# Designing an antibody Fv against a Candolleomyces DRBM domain-containing protein

The target is a DRBM domain-containing protein from the fungus Candolleomyces, and the sequence used may be a single domain of it. The binding site centres on a helix and the loop after it, flanked by a strand and a second helix.

Target sequence: MSDSTRDYIQMVHNQVAGSQWEHLPNRGSNLHAVRLLVNGVEQGRATATRRNTAKKIIAYAYLRGLGWVPRDEEMES

Starting Fv: VH: QVQLVQSGAEVKKPGSSVKVSCKASGYVDPIYGMHWVRQAPGQGLEWIGYILPYFGSTEYNQNFKDKATITADESTNTAYMELSSLRSEDTAFYFCARRGEGYLYWGQGTTVTVSS VL: DIQLTQSPSSLSASVGDRVTMSCKSSQSLLLIFNGKNNLAWYQQKPGKAPKLLIYWGSTLQSGVPSRFSGSGSGTDFTLTISSLQPEDIATYYCHQLFIPMTFGGGTKLEIK

Folding the sequences together gives this model.
């Protein structure tokens, strides 16, 4: 499987017009907080120990909800 | 077989509001969005917007941002669309549709008639 | 926004005819993840919900007669009925599934 077909963050960048990532303050926590905006409207947020893990969780769920990607057991287990 | 069941037909006066429900039955992956589509009499199909149940977030067609409000109740597997400030031009069939991979599958439609 | 233009707007044909109709998109509908077109075709009869015929540009939905097929790529798409049947009287819509979603204006198919 190529990185481009499984790179949910890159897929949002390439094919979701108006997408933007925003890093959120998360004081008092070792977790990074991130949200996805699409044309200025929040479409999801997550926390994780790594920023890219938080982004990947959001990107996958968003693309799944749109029906653009199939179920990925690695992401859902 | 389609497993989306919408609430019944509505006759409303101008200036009022209406809330249409759409209940999914059977197995539906809760990650897929619930969409709403309008079809005015004798006209084509027009996408209104959707709700993504995972985040509870919505996106709207710009033409409907001030007209439609889409919500969901995960406990009953039901989505709702409320239309506000109804006018005669809001008379239409309104369909809910659940997202599949590469397509939509549809409820039976709800007629909303706006007349004095 | 991605615009879809269907042609012809109406079509009259005889039972047994090969029927084709066109859907043209203002932008490519190629979805990079799977290399397929993010386009579906629906049949709609009066007073009924649209019925899925074709998805991912060319994949026939389960239970849909094999006389229906979808072809094309990028911006140019065709729905074909290889041998028209009386029950195929309907309006046919193409649908692109990027956001915001849009539909073509429809092709109304009648039997002579």
């Amino acid at each position: 499987m190529s990185d481009s077909t499984r790179d949910y963050i890159q897929m949002v960048h390439n094919q979701v017009a108006g997408s933007q990532w925003e890093h959120l303050p998360n004081r008092g926590s070792n977790l990074h907080a991130v949200r996805l905006l699409v044309n200025g409207v929040e479409q999801g947020r997550a926390t994780a120990t790594r920023r890219n893990t938080a982004k990947k969780i959001i990107a996958y769920a968003y693309l799944r909800g749109l029906g653009w990607v199939p179920r990925d057991e690695e992401m859902e287990s | 077989q389609v497993q989306l069941v919408q609430s019944g037909a509505e006759v409303k006066k101008p200036g009022s509001s209406v809330k249409v429900s759409c209940k999914a039955s059977g197995y539906v992956d809760p990650i897929y969005g619930m969409h709403w589509v309008r079809q005015a009499p004798g006209q084509g199909l027009e996408w209104i917007g959707y709700i993504l149940p995972y985040f509870g977030s919505t996106e709207y067609n710009q033409n409907f941002k001030d007209k439609a409000t889409i919500t969901a109740d995960e406990s009953t597997n039901t989505a709702y669309m409320e239309l506000s400030s109804l006018r005669s031009e809001d008379t239409a069939f309104y369909f809910c549709a659940r997202r599949g991979e590469g397509y939509l599958y549809w409820g039976q439609g709800t007629t909303v008639t706006v007349s004095s | 926004d991605i615009q879809l233009t269907q042609s012809p707007s109406s079509l009259s044909a005889s039972v047994g005819d090969r029927v084709t109709m066109s859907c043209k998109s203002s932008q490519s509908l190629l979805l990079i993840f799977n290399g397929k077109n993010n386009l579906a075709w629906y049949q709609q009869k009066p007073g009924k919900a649209p019925k899925l015929l074709i998805y991912w540009g060319s994949t026939l939905q389960s239970g849909v007669p094999s006389r229906f097929s979808g072809s094309g790529s990028g911006t140019d798409f065709t729905l074909t009925i290889s041998s028209l049947q009386p029950e195929d009287i309907a309006t046919y819509y193409c649908h692109q599934l990027f956001i915001p979603m849009t539909f073509g204006g429809g092709t109304k198919l009648e039997i002579k």

Binder residues carry H: (heavy chain) or L: (light chain), and residues without a prefix are the target's. Numbering runs sequentially along each chain rather than following an antibody scheme. All structures and effects on binding are a model's predictions, presumably reasonable but not measured.

## CDR-H3 and the first loop of each chain

Round 1 makes the replacement H:G100E, at a glycine that only grazes Gly67. In our computational screen, it is predicted to strengthen binding, and it joins the parent sequence, the best design so far, on which each new round builds. H:Glu100 has no steady contact with the target, so the contacts do not explain the gain.

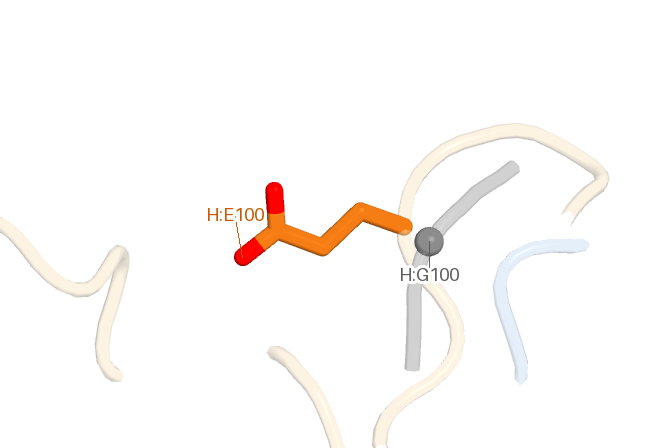
H:G100E, with the old side chain gray and the new one orange; target residues, blue in these close-ups, are too distant to appear here. In every panel, a dashed line is a polar contact in that particular model; some don't hold up in repeat predictions, and the text doesn't count them.

Round 2 tries H:I31R + L:I32S. H:Ile31 rests against Ala61 and Arg64, while L:Ile32 touches Asn14 and Gln15 and hydrogen-bonds to Gln15 through its backbone. In this variant, predicted recognition of the target is far poorer. H:Arg31 gains a salt bridge to Glu76 but leaves Ala61, and L:Ser32 keeps only the backbone bond. Lost hydrophobic packing or a positive charge beside Arg64 may be responsible, but the two replacements cannot be separated.

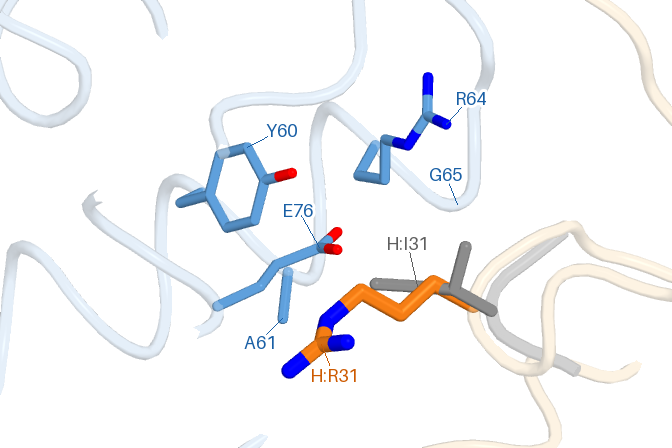
H:I31R, with target residues Ala61, Arg64 and Glu76.

Round 3 applies H:E101L to a CDR-H3 glutamate lying against Pro70. If tested, it is expected to come out far behind the parent sequence. The Fv adopts a different pose, in which the leucine just brushes Leu66. The glutamate forms a salt bridge with Arg64 in the starting design, so its charge may help orient the loop.

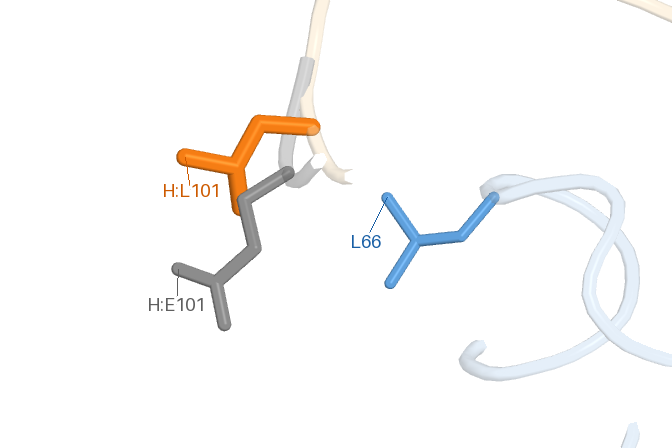
H:E101L near Leu66, with the old binder laid onto the new pose.

## CDR-H2 and its neighbours at the helix and strand

Round 4 combines H:Y50D + L:I99V. H:Tyr50 hydrogen-bonds to Tyr62, and both old residues touch Leu66. Predicted engagement of the target wanes sharply, and the model finds no reliable pose. Shrinking both side chains while putting a charge near Leu66 may spoil a hydrophobic patch.

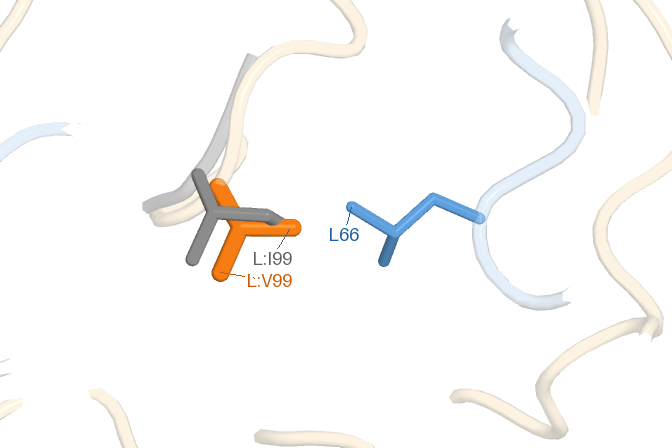
L:I99V beside Leu66, with the variant laid onto the earlier pose.

Round 5 makes H:L52Y, where the leucine fits against Tyr62 and Gly65. The computed verdict is a greatly impaired binder. The tyrosine touches Ala61 and Gly65 and hydrogen-bonds to the Ala61 backbone, but the H:Asp29 salt bridge to Arg64 and the H:Gly33 backbone bond to Gly65 disappear. The ring is probably too bulky to let neighbouring residues sit close to the helix.

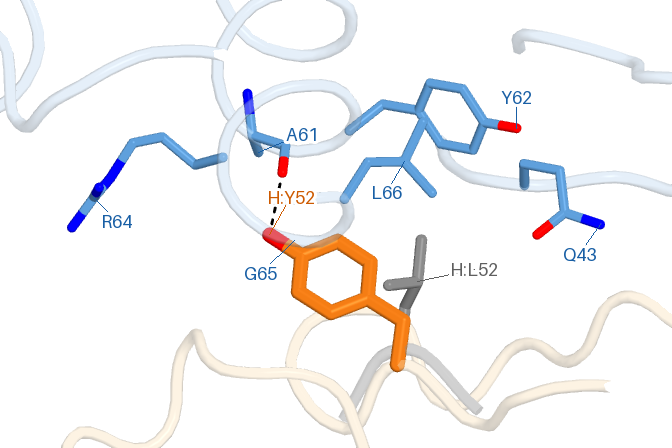
H:L52Y, with Ala61, Tyr62 and Gly65.

Round 6 uses H:F55Y to add a hydroxyl to a ring lying on Gln43, Gly44 and Ala61. The replacement is predicted to yield a looser binder. The tyrosine keeps Gln43 and Gly44 but loses Ala61, suggesting that this niche between strand and helix prefers a nonpolar ring.

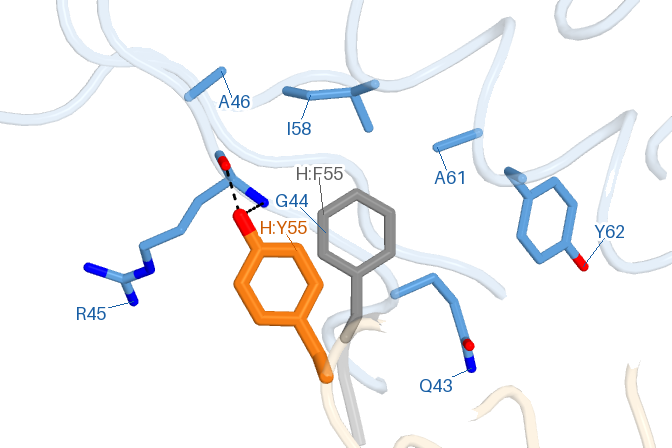
H:F55Y, with Gln43, Gly44, Ile58 and Ala61.

Round 7 tries H:D29E + H:S57N. The aspartate forms a salt bridge with Arg64, and the serine hydrogen-bonds to Gln43. In our screen, the pair is predicted to weaken binding greatly. Both new residues keep these interactions, yet H:Ile31 loses contact with Ala61 and H:Phe55 with Gln43. One or both larger side chains may push their neighbours out of place.

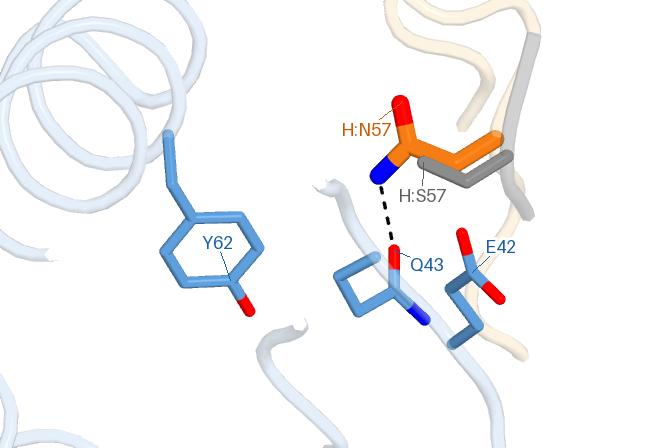
H:S57N, with Glu42, Gln43 and Tyr62.

## Around Arg64, Tyr62 and Gln15

Round 8 combines H:Y32R + H:Y50S, replacing tyrosines that hydrogen-bond to Arg64 and Tyr62, respectively. Modelled recognition is far poorer, and the Fv cannot be placed with confidence. Repulsion between H:Arg32 and Arg64 is a plausible cause, as is losing two rings at once.

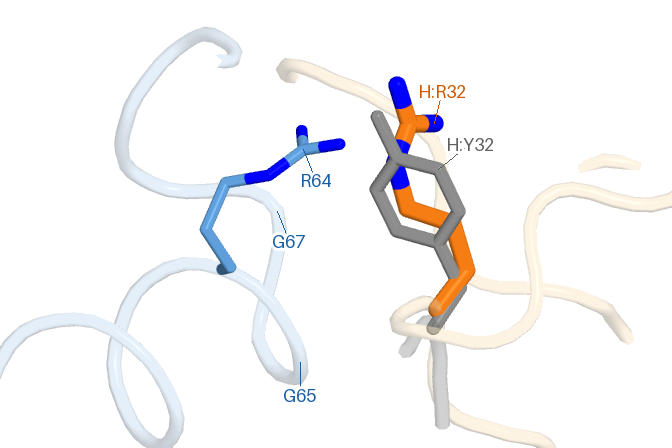
H:Y32R, with Arg64, Gly65 and Gly67.

Round 9 makes L:L30H, at a CDR-L1 leucine whose backbone hydrogen-bonds to Gln15. If tested, it is expected to fall far behind the parent sequence. No dependable pose emerges, so contacts offer no explanation, though the leucine may help shape its loop.

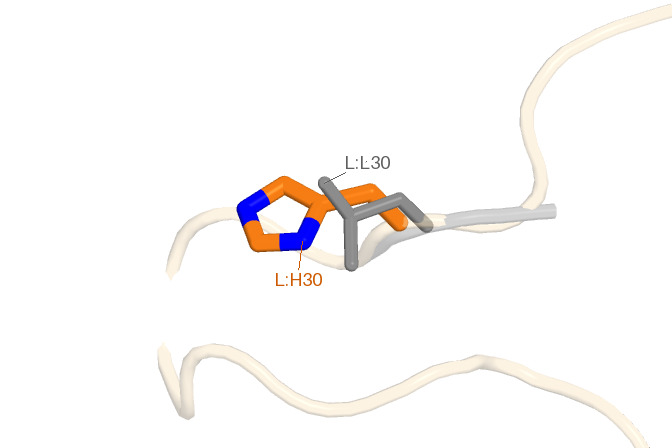
L:L30H, with no target residue close enough to draw.

Round 10 applies H:D29F + H:Y32L, exchanging residues that hold Arg64 by a salt bridge and a hydrogen bond. Predicted engagement wanes. H:Phe29 touches Arg71 instead, while H:Leu32 still leans on Arg64. Neither side chain can make those polar bonds, which probably contributes, though each replacement's share is unknown.

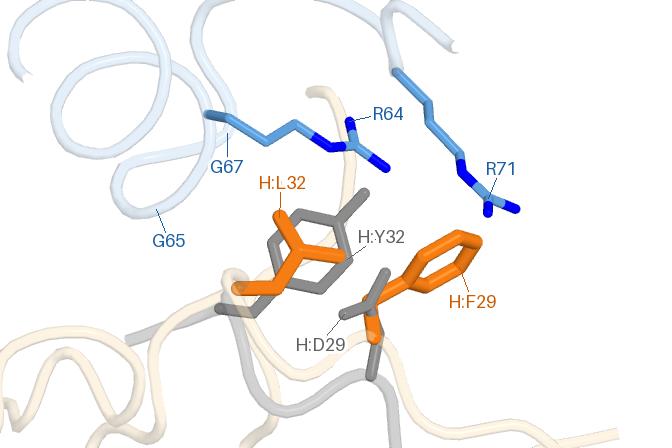
H:D29F + H:Y32L, with Arg64, Gly65, Gly67 and Arg71.

## The target loop from Gly67 to Pro70

Round 11 makes H:G102L, at a glycine that shares a backbone-to-backbone hydrogen bond with Gly67. The computed verdict is an improved binder, and the replacement enters the parent sequence. The bond is gone and H:Leu102 has no lasting target contact. The contacts leave the gain unexplained, though a less flexible CDR-H3 is one possibility.

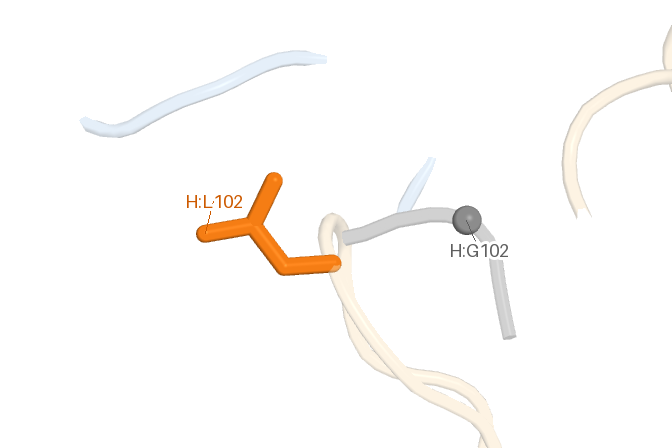
H:G102L, with the old binder laid onto the new pose and no target residue near enough to draw.

Round 12 tries H:E101L in the updated parent sequence, where the glutamate touches Val69 and Pro70. It is predicted to yield a much looser binder, with no trustworthy pose. Together with round 3, this suggests that the position needs glutamate's charge or polarity despite its nonpolar neighbours.

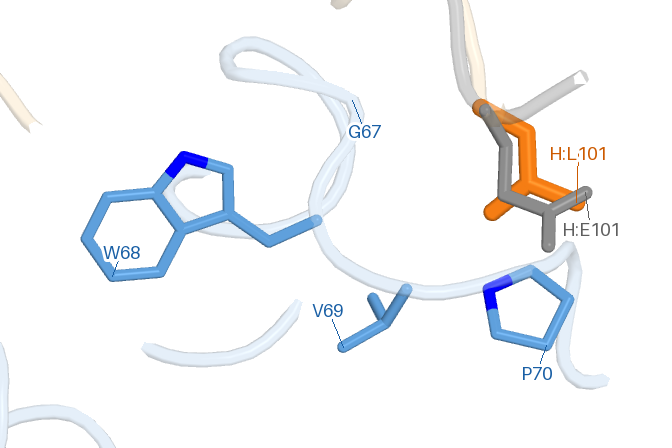
H:E101L near Trp68, Val69 and Pro70, with the variant laid onto the earlier pose.

Round 13 combines L:L31F + L:F98I. L:Leu31 sits against Met11 and Trp68, and L:Phe98 against Gln15 and Trp68. Our screen predicts much weaker binding and gives no convincing pose. Both new residues are still hydrophobic, so shape around Trp68 probably matters at one or both positions.

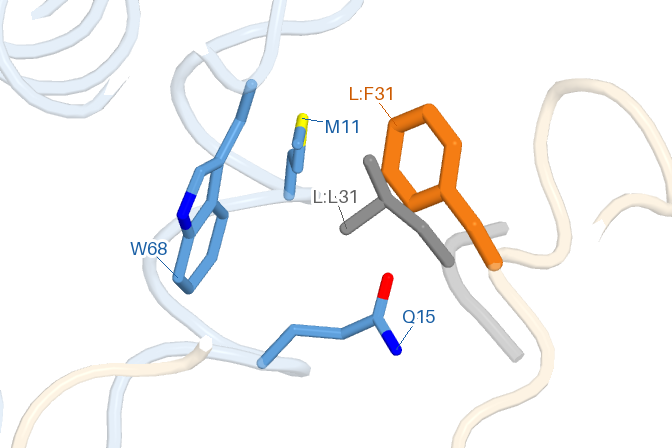
L:L31F near Met11, Gln15 and Trp68, with the variant laid onto the earlier pose.

## The heavy chain along the central helix

Round 14 makes H:I31Y, where the isoleucine now touches only Arg64. Predicted recognition is about the same, and the replacement is not carried forward. The tyrosine spreads across Tyr60, Ala61, Arg64 and Glu76, but H:Tyr32 loses its hydrogen bond to Arg64 and L:Trp56 leaves Trp68. The gains and losses may cancel.

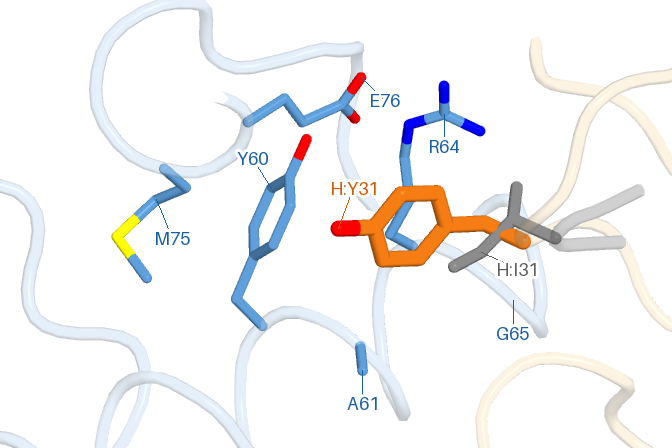
H:I31Y, with Tyr60, Ala61, Arg64 and Glu76.

Round 15 tries H:L52N + H:E101L. The leucine contacts Tyr62 and Gly65, and the glutamate Val69 and Pro70. If tested, the pair is expected to trail the parent sequence badly. The pose shifts, and neither new residue holds a steady contact. H:E101L alone is already very costly in round 12, so little can be learned about H:L52N.

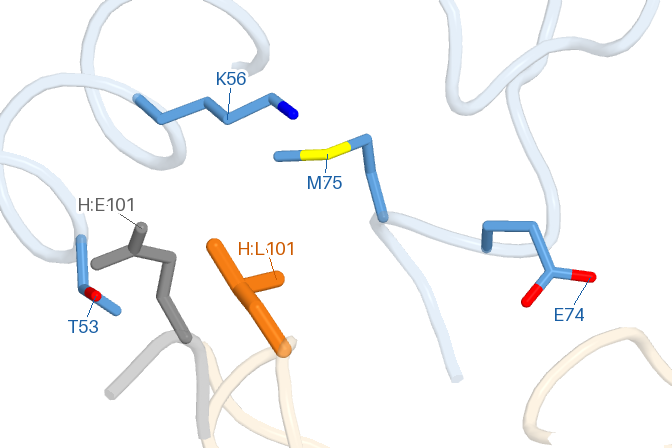
H:E101L near Thr53, Lys56, Glu74 and Met75, with the old binder laid onto the new pose.

Round 16 combines H:I31Y + H:Y50Q. H:Ile31 touches Arg64, while H:Tyr50 hydrogen-bonds to Tyr62 and rests on Leu66. Predicted engagement intensifies, and both replacements are kept. H:Tyr31 makes the same contacts as in round 14, H:Gln50 only skims Leu66, and H:Glu59 moves its hydrogen bond from Asn39 to Tyr62. Since H:I31Y alone is neutral, H:Y50Q appears to make the difference in this background, perhaps by giving H:Glu59 room. Aspartate and serine, which fare badly here alongside other replacements, are both shorter than glutamine.

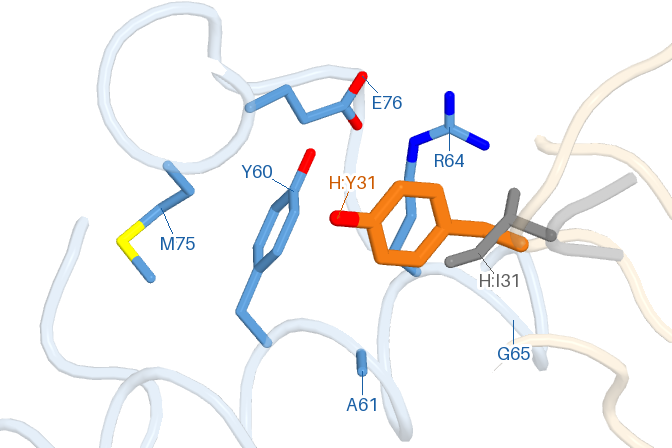
H:I31Y in the paired variant, with Tyr60, Ala61, Arg64 and Glu76.

## The whole interface

The best design carries H:I31Y + H:Y50Q + H:G100E + H:G102L. It is predicted to bind far better than the starting Fv, and its interface is modelled with confidence.

Final Fv: VH: QVQLVQSGAEVKKPGSSVKVSCKASGYVDPYYGMHWVRQAPGQGLEWIGQILPYFGSTEYNQNFKDKATITADESTNTAYMELSSLRSEDTAFYFCARREELYLYWGQGTTVTVSS VL: DIQLTQSPSSLSASVGDRVTMSCKSSQSLLLIFNGKNNLAWYQQKPGKAPKLLIYWGSTLQSGVPSRFSGSGSGTDFTLTISSLQPEDIATYYCHQLFIPMTFGGGTKLEIK

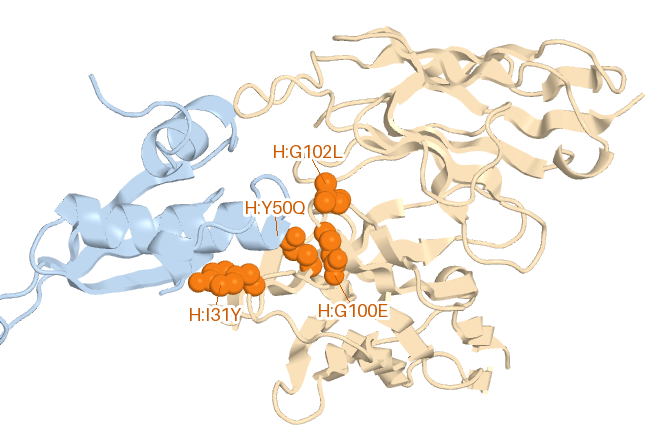
The final complex, with the target pale blue, the binder pale orange and side chains that differ from the start as orange spheres.

Along the central helix and strand, the predictions favor a close fit: a medium aliphatic side chain at H:Leu52, a nonpolar ring at H:Phe55 and the backbone of H:Gly33 against Gly65. Arg64 is best met by the short acidic H:Asp29 and aromatic H:Tyr32, with isoleucine or tyrosine at H:31. Small, polar H:Ser57 serves Gln43, and H:Glu59 serves Tyr62 when H:50 is glutamine.

At the target loop and second helix, the predictions favor keeping H:Glu101, flanked by H:Glu100 and H:Leu102. They also favor the existing hydrophobic shapes of L:Leu31 and L:Phe98 around Trp68, with L:Leu30 and L:Ile32 offering their backbones to Gln15.

They argue against leucine at H:101, tyrosine at H:52 or H:55, and histidine at L:30. Less certainly, because the evidence comes from paired replacements, they also discourage new positive charge beside Arg64, enlarging H:Asp29 and H:Ser57, and very short side chains at H:50.